The target is CyaY, an iron donor protein from Ehrlichia. The site considered here combines several loops and neighbouring strand residues with one face of a helix, and the binder is a nanobody (VHH).

Target sequence: MSNSLCISDFQSLSYNLLNTLTEMIDKVDIDGVLECENYDGVVKISDSQGNVYVINKHEPSMQIWIASPISGSVRFSYDESSNTWISDKNDELFDFLRSEIRILFDIVI

Starting nanobody: QVQLQESGGGLVQPGGSLRLSCAASGFTFSDNNMYWVRQAPEKGLEWVSTIWADDGTTYYKESVKGRFTVSRDNAKNTLYLQMNSLKPEDAAQYYCATVIHSGDHSRTEYRGQGTQVTVSS

The two are predicted to dock like this:
Amino acid sequence: MSNSLCISDFQSLSYNLLNTLTEMIDKVDIDGVLECENYDGVVKISDSQGNVYVINKHEPSMQIWIASPISGSVRFSYDESSNTWISDKNDELFDFLRSEIRILFDIVI
Amino acid sequence: QVQLQESGGGLVQPGGSLRLSCAASGFTFSDNNMYWVRQAPEKGLEWVSTIWADDGTTYYKESVKGRFTVSRDNAKNTLYLQMNSLKPEDAAQYYCATVIHSGDHSRTEYRGQGTQVTVSS
Repeated sequence: MSNSLCISDFQSLSYNLLNTLTEMIDKVDIDGVLECENYDGVVKISDSQGNVYVINKHEPSMQIWIASPISGSVRFSYDESSNTWISDKNDELFDFLRSEIRILFDIVI
Repeated sequence: QVQLQESGGGLVQPGGSLRLSCAASGFTFSDNNMYWVRQAPEKGLEWVSTIWADDGTTYYKESVKGRFTVSRDNAKNTLYLQMNSLKPEDAAQYYCATVIHSGDHSRTEYRGQGTQVTVSS
């Protein structure tokens, strides 16, 4: 009867999340205007105009950390009851990223 | 109803200056981060600068850092962008924007109609 996330669950969930994000961006970036790197638990999205957006896993806290020029540092924890990643402002991760990517890169995911 | 109205655009020579304003209403301005985006012909939207509500921290796109200054006047519900040393590359439609949280997981971006900045060569 545990409702706590273990590190191996976090590693699997975060790995799948970061790969899914990379695939979504590659799929919608049909003009090739973004570079999306997924390396060592870090996803970095950049364009030729100097916009950079970083998403990384943070194993000690079992969180996804985002460095955003719009929202600052935002941290998401996995919510087992909803099976989604939730921030301290109660944003869902994909809704949050969709808004951020649209603002920064004019891309709809 | 949320409204954002930009003004202050115009035609300047390279090296010139402009000050953009954004009048805001329909939300608590002092509680919301504000940002500027721009769009040049045949280009996508480009984030330019952000100023946070809580402590006034500012962020700038690298290509405008040192030339542009974002500021806010919470008493007048107004966002500003002081643009100095303007280059032809800065010519664009400039929009002010914000994201409003409704408290039920709803998150909506609002953007004004924009103001045009033209830099003659």

Residues are numbered sequentially along each chain, without an antibody numbering scheme. All structures and binding outcomes are computational estimates, and none has been measured.

The site includes the target's loop from S68 to G72, a polar stretch from K89 to E92, the helical face from D95 to L104, and the segment from Q49 to N51. In the starting design, CDR1, CDR2 and part of the framework gather around target P69 and I70, while CDR3 reaches the polar stretch and the helix.

## Round 1: E109->L

Binder E109, in CDR3, rests against target I103. Changing it to leucine is predicted to weaken binding greatly, and no reliable pose emerges. Although the neighbour is hydrophobic, a hydrophobic side chain alone appears insufficient here.

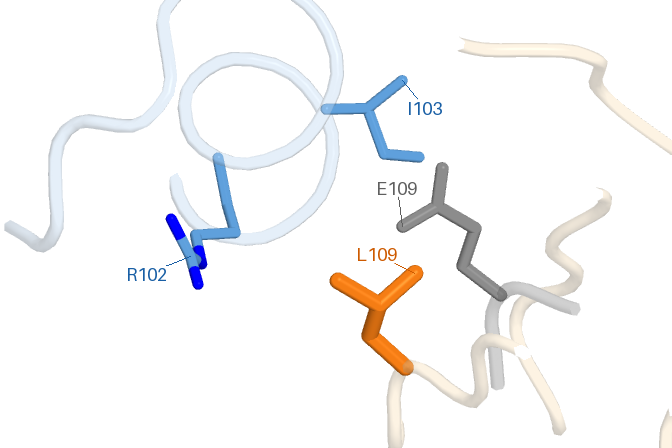
E109->L beside target R102 and I103, with the old side chain in gray, the new one in orange and target residues in blue. Here and below, any dashes link polar atoms that lie close in one sampled model; the text goes by what most predictions agree on, which may be fewer bonds.

## Round 2: V99->I

Binder V99, also in CDR3, only grazes target S99 and I103. With isoleucine, predicted affinity is higher, and the variant becomes the running best. I99 lightly touches target I70 and I103, and binder W47 gains packing against I103. The extra carbon may help fill a hydrophobic space between loop and helix.

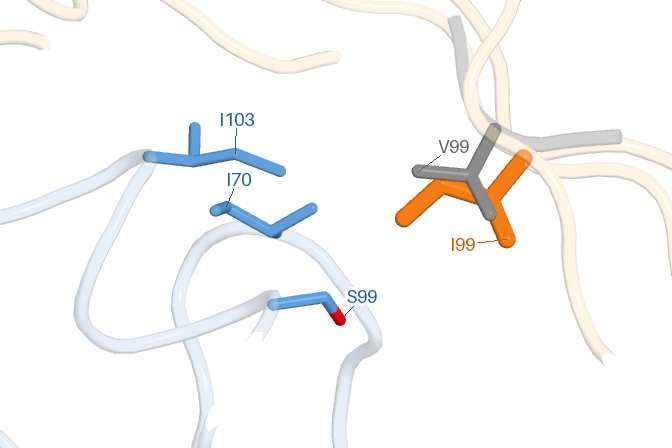
V99->I with target I70, S99 and I103.

## Round 3: E109->D

Aspartate keeps the charge of binder E109 but shortens the side chain that lies against target I103. The change is predicted to be severely damaging. The complex cannot be placed with confidence, which suggests that negative charge without glutamate's reach is not enough.

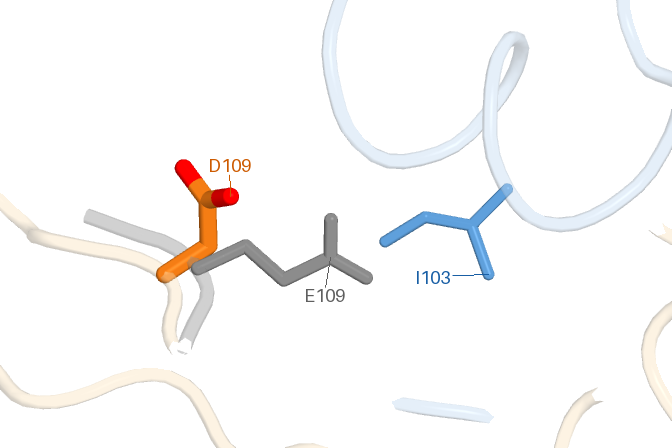
E109->D near target I103, with the variant laid onto the earlier design's pose.

## Round 4: W52->L

In CDR2, binder W52 lies against target G72 and hydrogen-bonds to the backbone of P69. The modelled interaction gets stronger with leucine, which is carried forward alongside I99. L52 meets target S71, and binder Y59 now covers G72. A smaller, non-aromatic side chain probably fits this loop more easily, even though binder N33 loses a hydrogen bond to target I70 and binder R107 a salt bridge to E100.

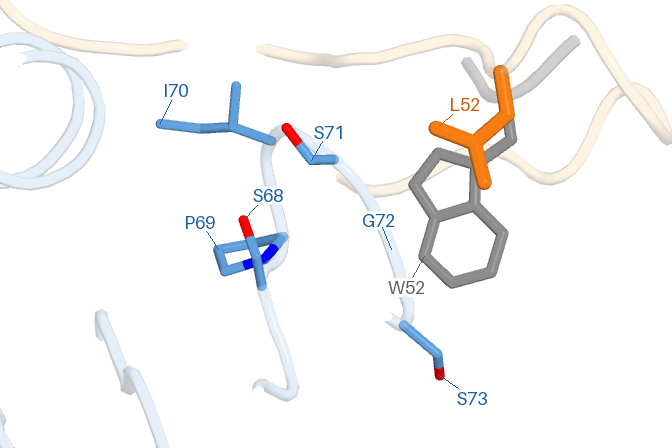
W52->L along the target segment from S68 to S73.

## Round 5: R107->A

Binder R107, in CDR3, forms a salt bridge with target D91, lies against F96, and hydrogen-bonds to S99 and the F96 backbone. Cutting it back to alanine leaves predicted affinity much lower. No dependable pose is found, presumably because a methyl group replaces neither the polar bonds nor the packing.

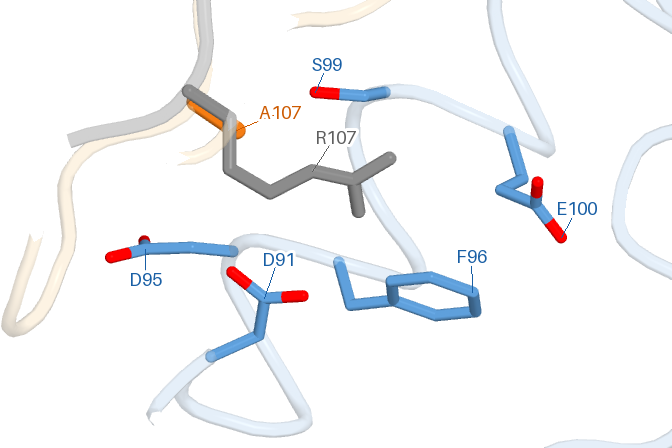
R107->A with target D91, D95, F96, S99 and E100.

## Round 6: E109->D

Binder E109, still touching target I103, is changed to aspartate in the design that now carries L52. Binding is again predicted to weaken sharply, with no trustworthy pose. The CDR2 change apparently does nothing to offset the shorter side chain.

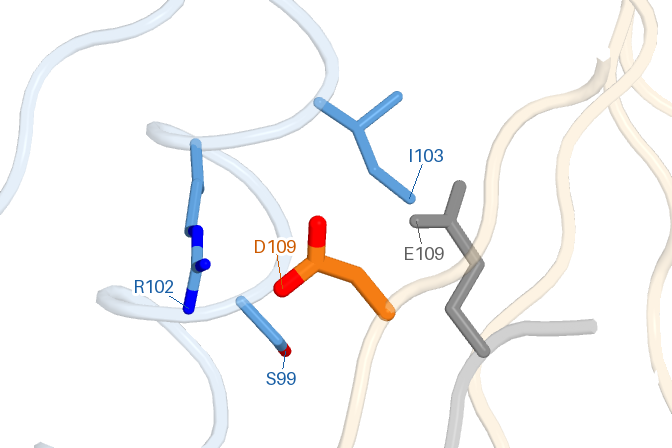
E109->D with target S99, R102 and I103.

## Round 7: R107->V

Valine replaces binder R107, removing the group that pairs with target D91 and bonds to F96 and S99. The change is predicted to be tolerated, with no clear gain, so the running best keeps arginine. V107 packs against target D91 and F96 and makes a backbone hydrogen bond to D95. Elsewhere in CDR3, I99 and H101 gain packing on target I103 and D91, respectively, and G103 bonds to N90. These contacts seem to compensate for the lost charge.

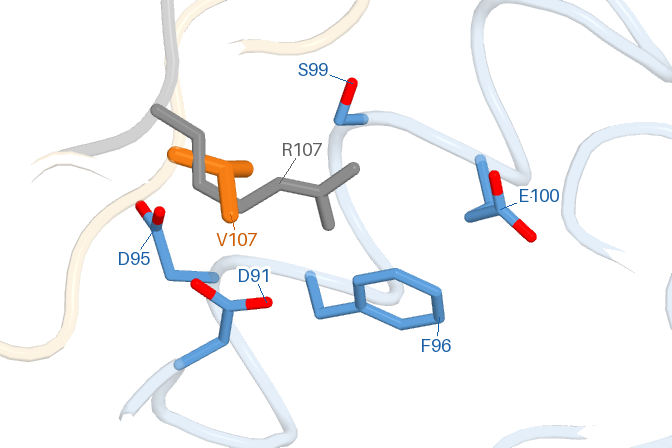
R107->V with target D91, D95, F96, S99 and E100.

## Round 8: E109->N

Binder E109, against target I103, becomes the shorter, neutral asparagine. The modelled interaction gets much weaker. N109 contacts target S99 instead and bonds to its backbone, while binder W47, T50 and Y59 lose contacts with target P69. New contacts, including a salt bridge from binder D54 to target K89, apparently cannot repay this disturbance.

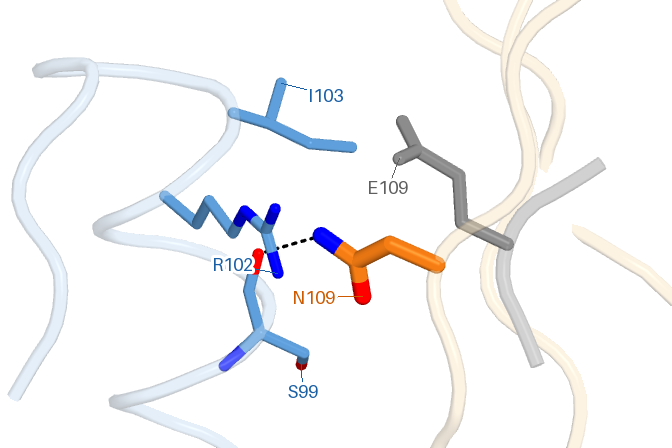
E109->N with target S99, R102 and I103.

## Round 9: E109->G

Glycine removes the side chain with which binder E109 touches target I103. Predicted affinity is far lower, and the binding pose is uncertain. Lost packing, lost charge and a more flexible backbone could all contribute.

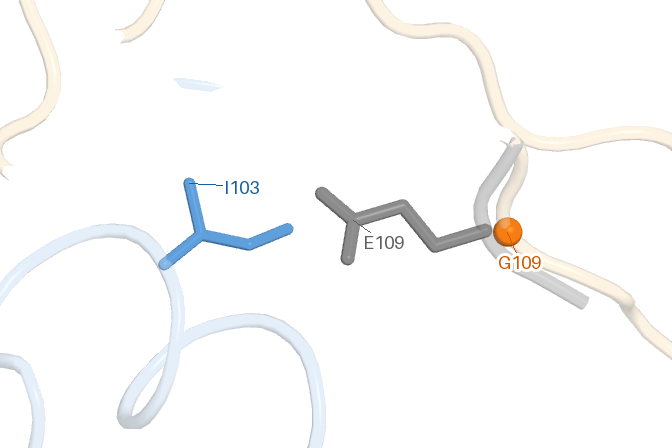
E109->G near target I103, with the variant laid onto the earlier design's pose.

## Round 10: R107->Y

Binder R107, which engages target D91, F96 and S99, is changed to tyrosine. This is predicted to be highly damaging, and no convincing pose results. Since valine is tolerated, lost charge is an incomplete explanation; the rigid ring may not fit where a flexible or compact side chain does.

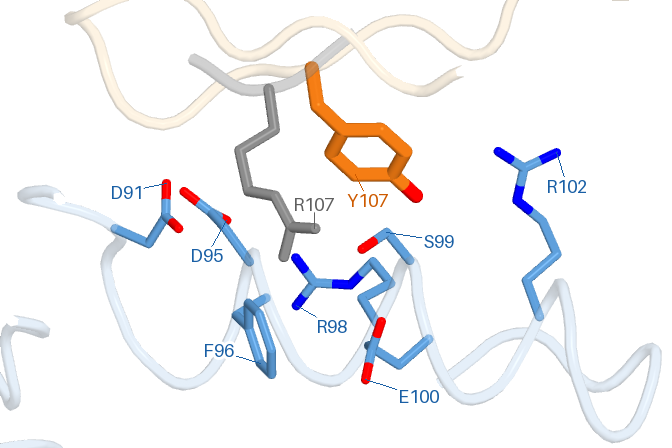
R107->Y among target residues including D91, F96, S99 and E100.

## Round 11: Y35->M

In CDR1, binder Y35 packs against target I70 and I103. Methionine leaves predicted affinity essentially unchanged and is not carried forward. M35 touches the same isoleucines, and binder E109 gains a salt bridge with target R102. Hydrophobic contact seems to matter more here than the ring or its hydroxyl.

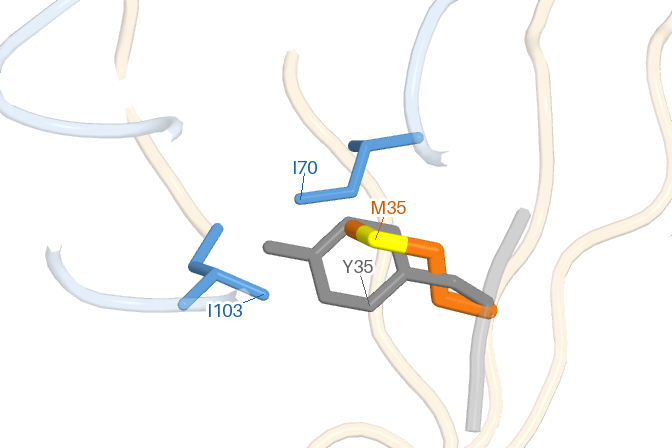
Y35->M with target I70 and I103.

## Round 12: Y59->L

Binder Y59, in CDR2, lies against target P69 and G72. Leucine is predicted to strengthen binding greatly, and it joins I99 and L52 in the running best. L59 itself only brushes target S68, P69 and G72. In the binder framework, however, L45 gains a backbone hydrogen bond to target N51 and packing on L104, and E46 meets target Q49. Binder Y35 and W47 give up contacts with the helix. Removing the ring may let the framework settle closer to the target.

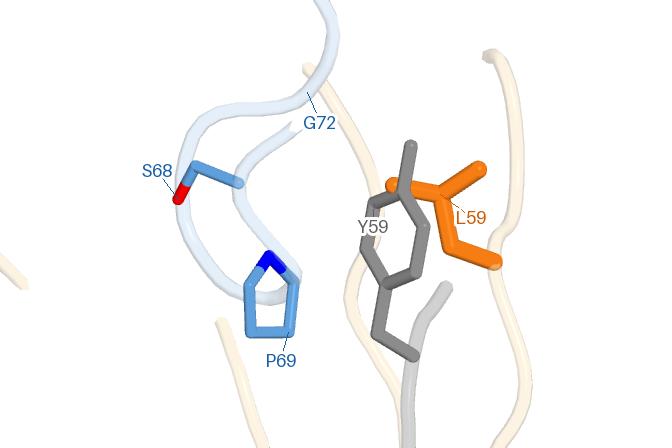
Y59->L with target S68, P69 and G72.

## Round 13: L52->F

Binder L52, now only lightly touching target S71 and G72, becomes phenylalanine. The modelled interaction gets weaker. The ring packs more fully on both residues, but binder L45, W47 and D54 lose contacts with target L104, I70 and K89, respectively. Closer local packing seems to come at the expense of the wider fit.

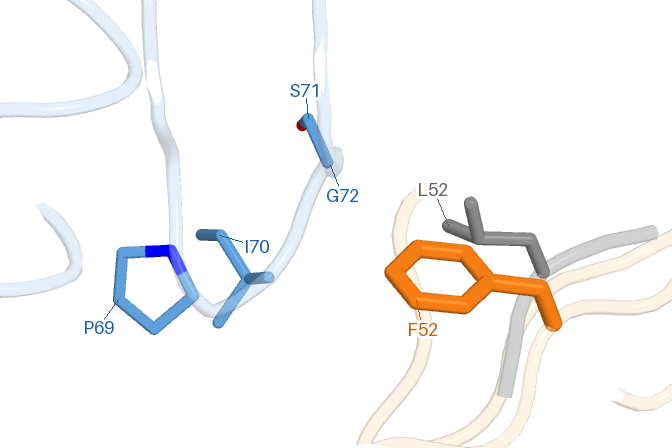
L52->F with target P69, I70, S71 and G72.

## Round 14: E109->I

Isoleucine puts a branched hydrocarbon where binder E109 meets target I103. The change is predicted to weaken binding substantially. I109 packs against target S99, R102 and I103, yet binder L45 and E46 lose their contacts with target N51, L104 and Q49. More contact with the helix apparently does not make up for the acid and the framework contacts.

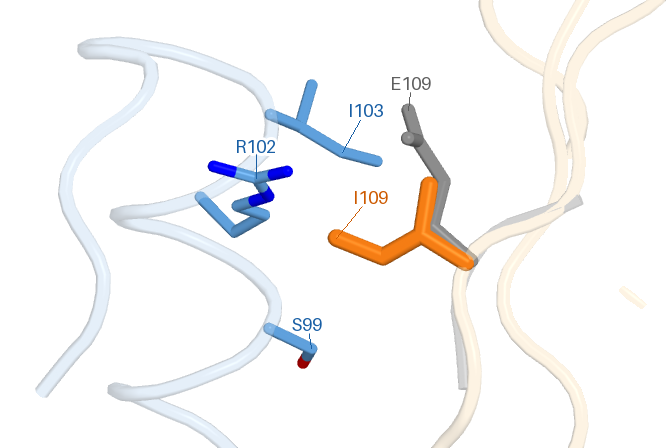
E109->I with target S99, R102 and I103, the old binder laid onto the new pose.

## Round 15: T50->E

Binder T50, in CDR2, hydrogen-bonds to the backbone of target P69 and rests on I70. With glutamate, predicted affinity is much lower and no pose is well supported. A carboxylate cannot donate a hydrogen bond as threonine's hydroxyl can, and burying it beside these nonpolar residues is probably costly.

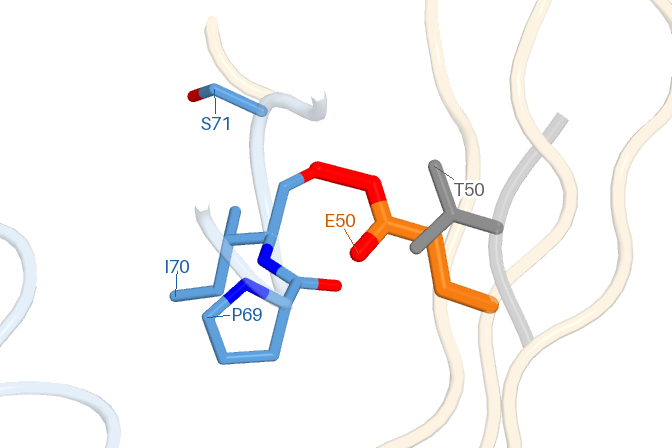
T50->E with target P69, I70 and S71.

## Round 16: L52->Y

Tyrosine replaces binder L52, which skims target S71 and G72. It is predicted to be strongly damaging. Y52 packs against G72, while binder T50 loses its packing on target I70 and binder D54 its salt bridge with K89. This fits a preference for leucine over rings, though the contacts do not explain why tyrosine fares worse than phenylalanine.

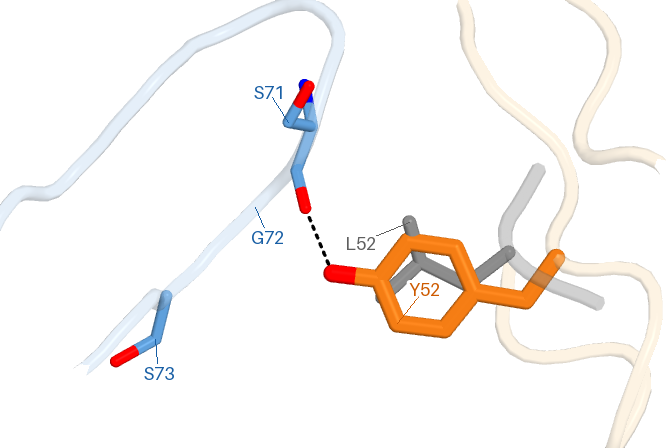
L52->Y with target S71, G72 and S73.

## Round 17: E109->W

Binder E109, lying on target I103, is changed to tryptophan. The modelled interaction gets far weaker. W109 still touches I103, but the nanobody shifts, and its L45 and E46 lose their hold on target N51, L104 and Q49. The large ring probably fits only by displacing the binder.

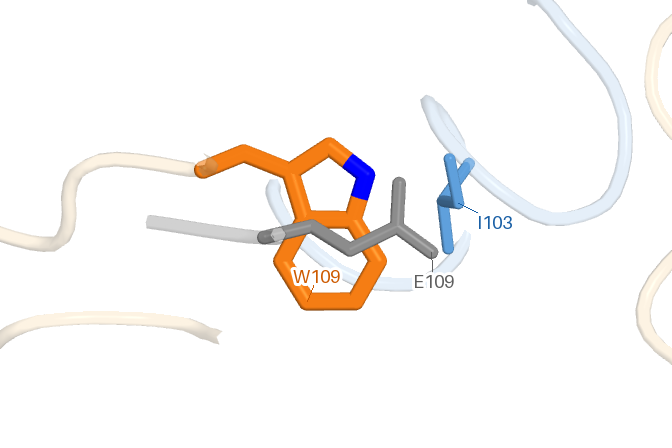
E109->W with target I103.

## Round 18: N33->F

In CDR1, binder N33 makes only marginal contact with target I70 and S71. Phenylalanine is predicted to weaken binding. F33 packs against both, while binder T50 trades its packing on I70 for a hydrogen bond to that residue's backbone. The ring may compete for a surface that is already well covered.

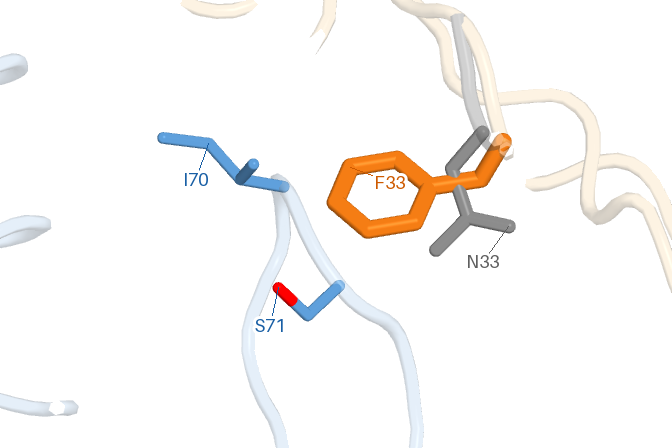
N33->F with target I70 and S71.

## Round 19: N33->D

Aspartate keeps the size of binder N33, at the edge of target I70 and S71, and adds a negative charge. Predicted affinity is far lower. D33 only grazes target K89, and binder L45 and W47 lose their backbone bonds to target N51. Attraction toward the lysine might pull the binder out of register, although so faint a contact leaves this uncertain.

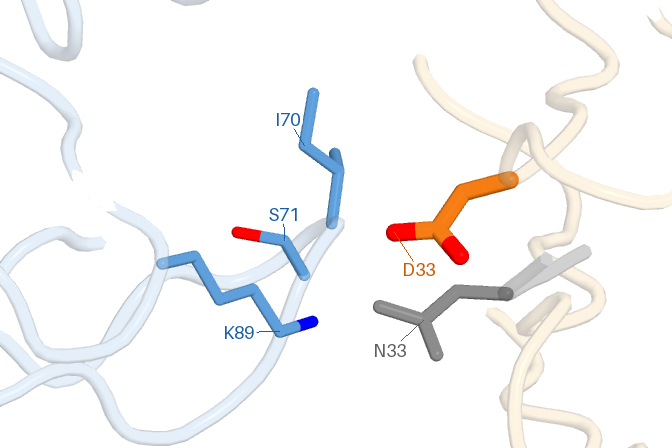
N33->D with target I70, S71 and K89.

## The final design and what the target favors

The best design overall is that of round 12, which carries V99->I, W52->L and Y59->L. Its predicted affinity is much higher than that of the starting nanobody, and its interface is modelled with confidence.

Final nanobody: QVQLQESGGGLVQPGGSLRLSCAASGFTFSDNNMYWVRQAPEKGLEWVSTILADDGTTLYKESVKGRFTVSRDNAKNTLYLQMNSLKPEDAAQYYCATIIHSGDHSRTEYRGQGTQVTVSS

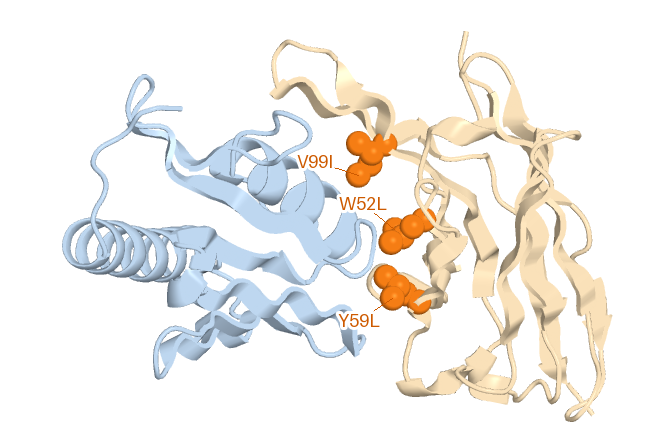
The whole final complex, with the target in pale blue, the binder in pale orange and the side chains that differ from the start as orange spheres.

The predictions favor a largely hydrophobic centre around target P69, I70 and I103. Binder W47 and I99 supply it together with position 35, where tyrosine and methionine serve about equally. The small hydroxyl-bearing T50 bonds to the loop backbone, and leucine is favored over the aromatic residues tried at binder positions 52 and 59. At the margins, the backbones of binder L45 and W47 bond to target N51, binder E46 and K61 meet Q49, and binder D54 pairs with K89.

In CDR3, the models favor keeping E109 against target I103, as every replacement tried is predicted to be very damaging, perhaps because length and charge are both needed. Binder R107 bridges target D91 and E100 and covers F96; valine is tolerated there, but alanine and tyrosine are not. Binder H101 and H105 bond to target D91 and N90, though neither histidine is varied.

The predictions argue against acids at binder positions 33 and 50, and against rings at 33, 52, 59, 107 and 109. On this target, side chains that preserve the fit of the whole interface are favored over those that merely add contact of their own.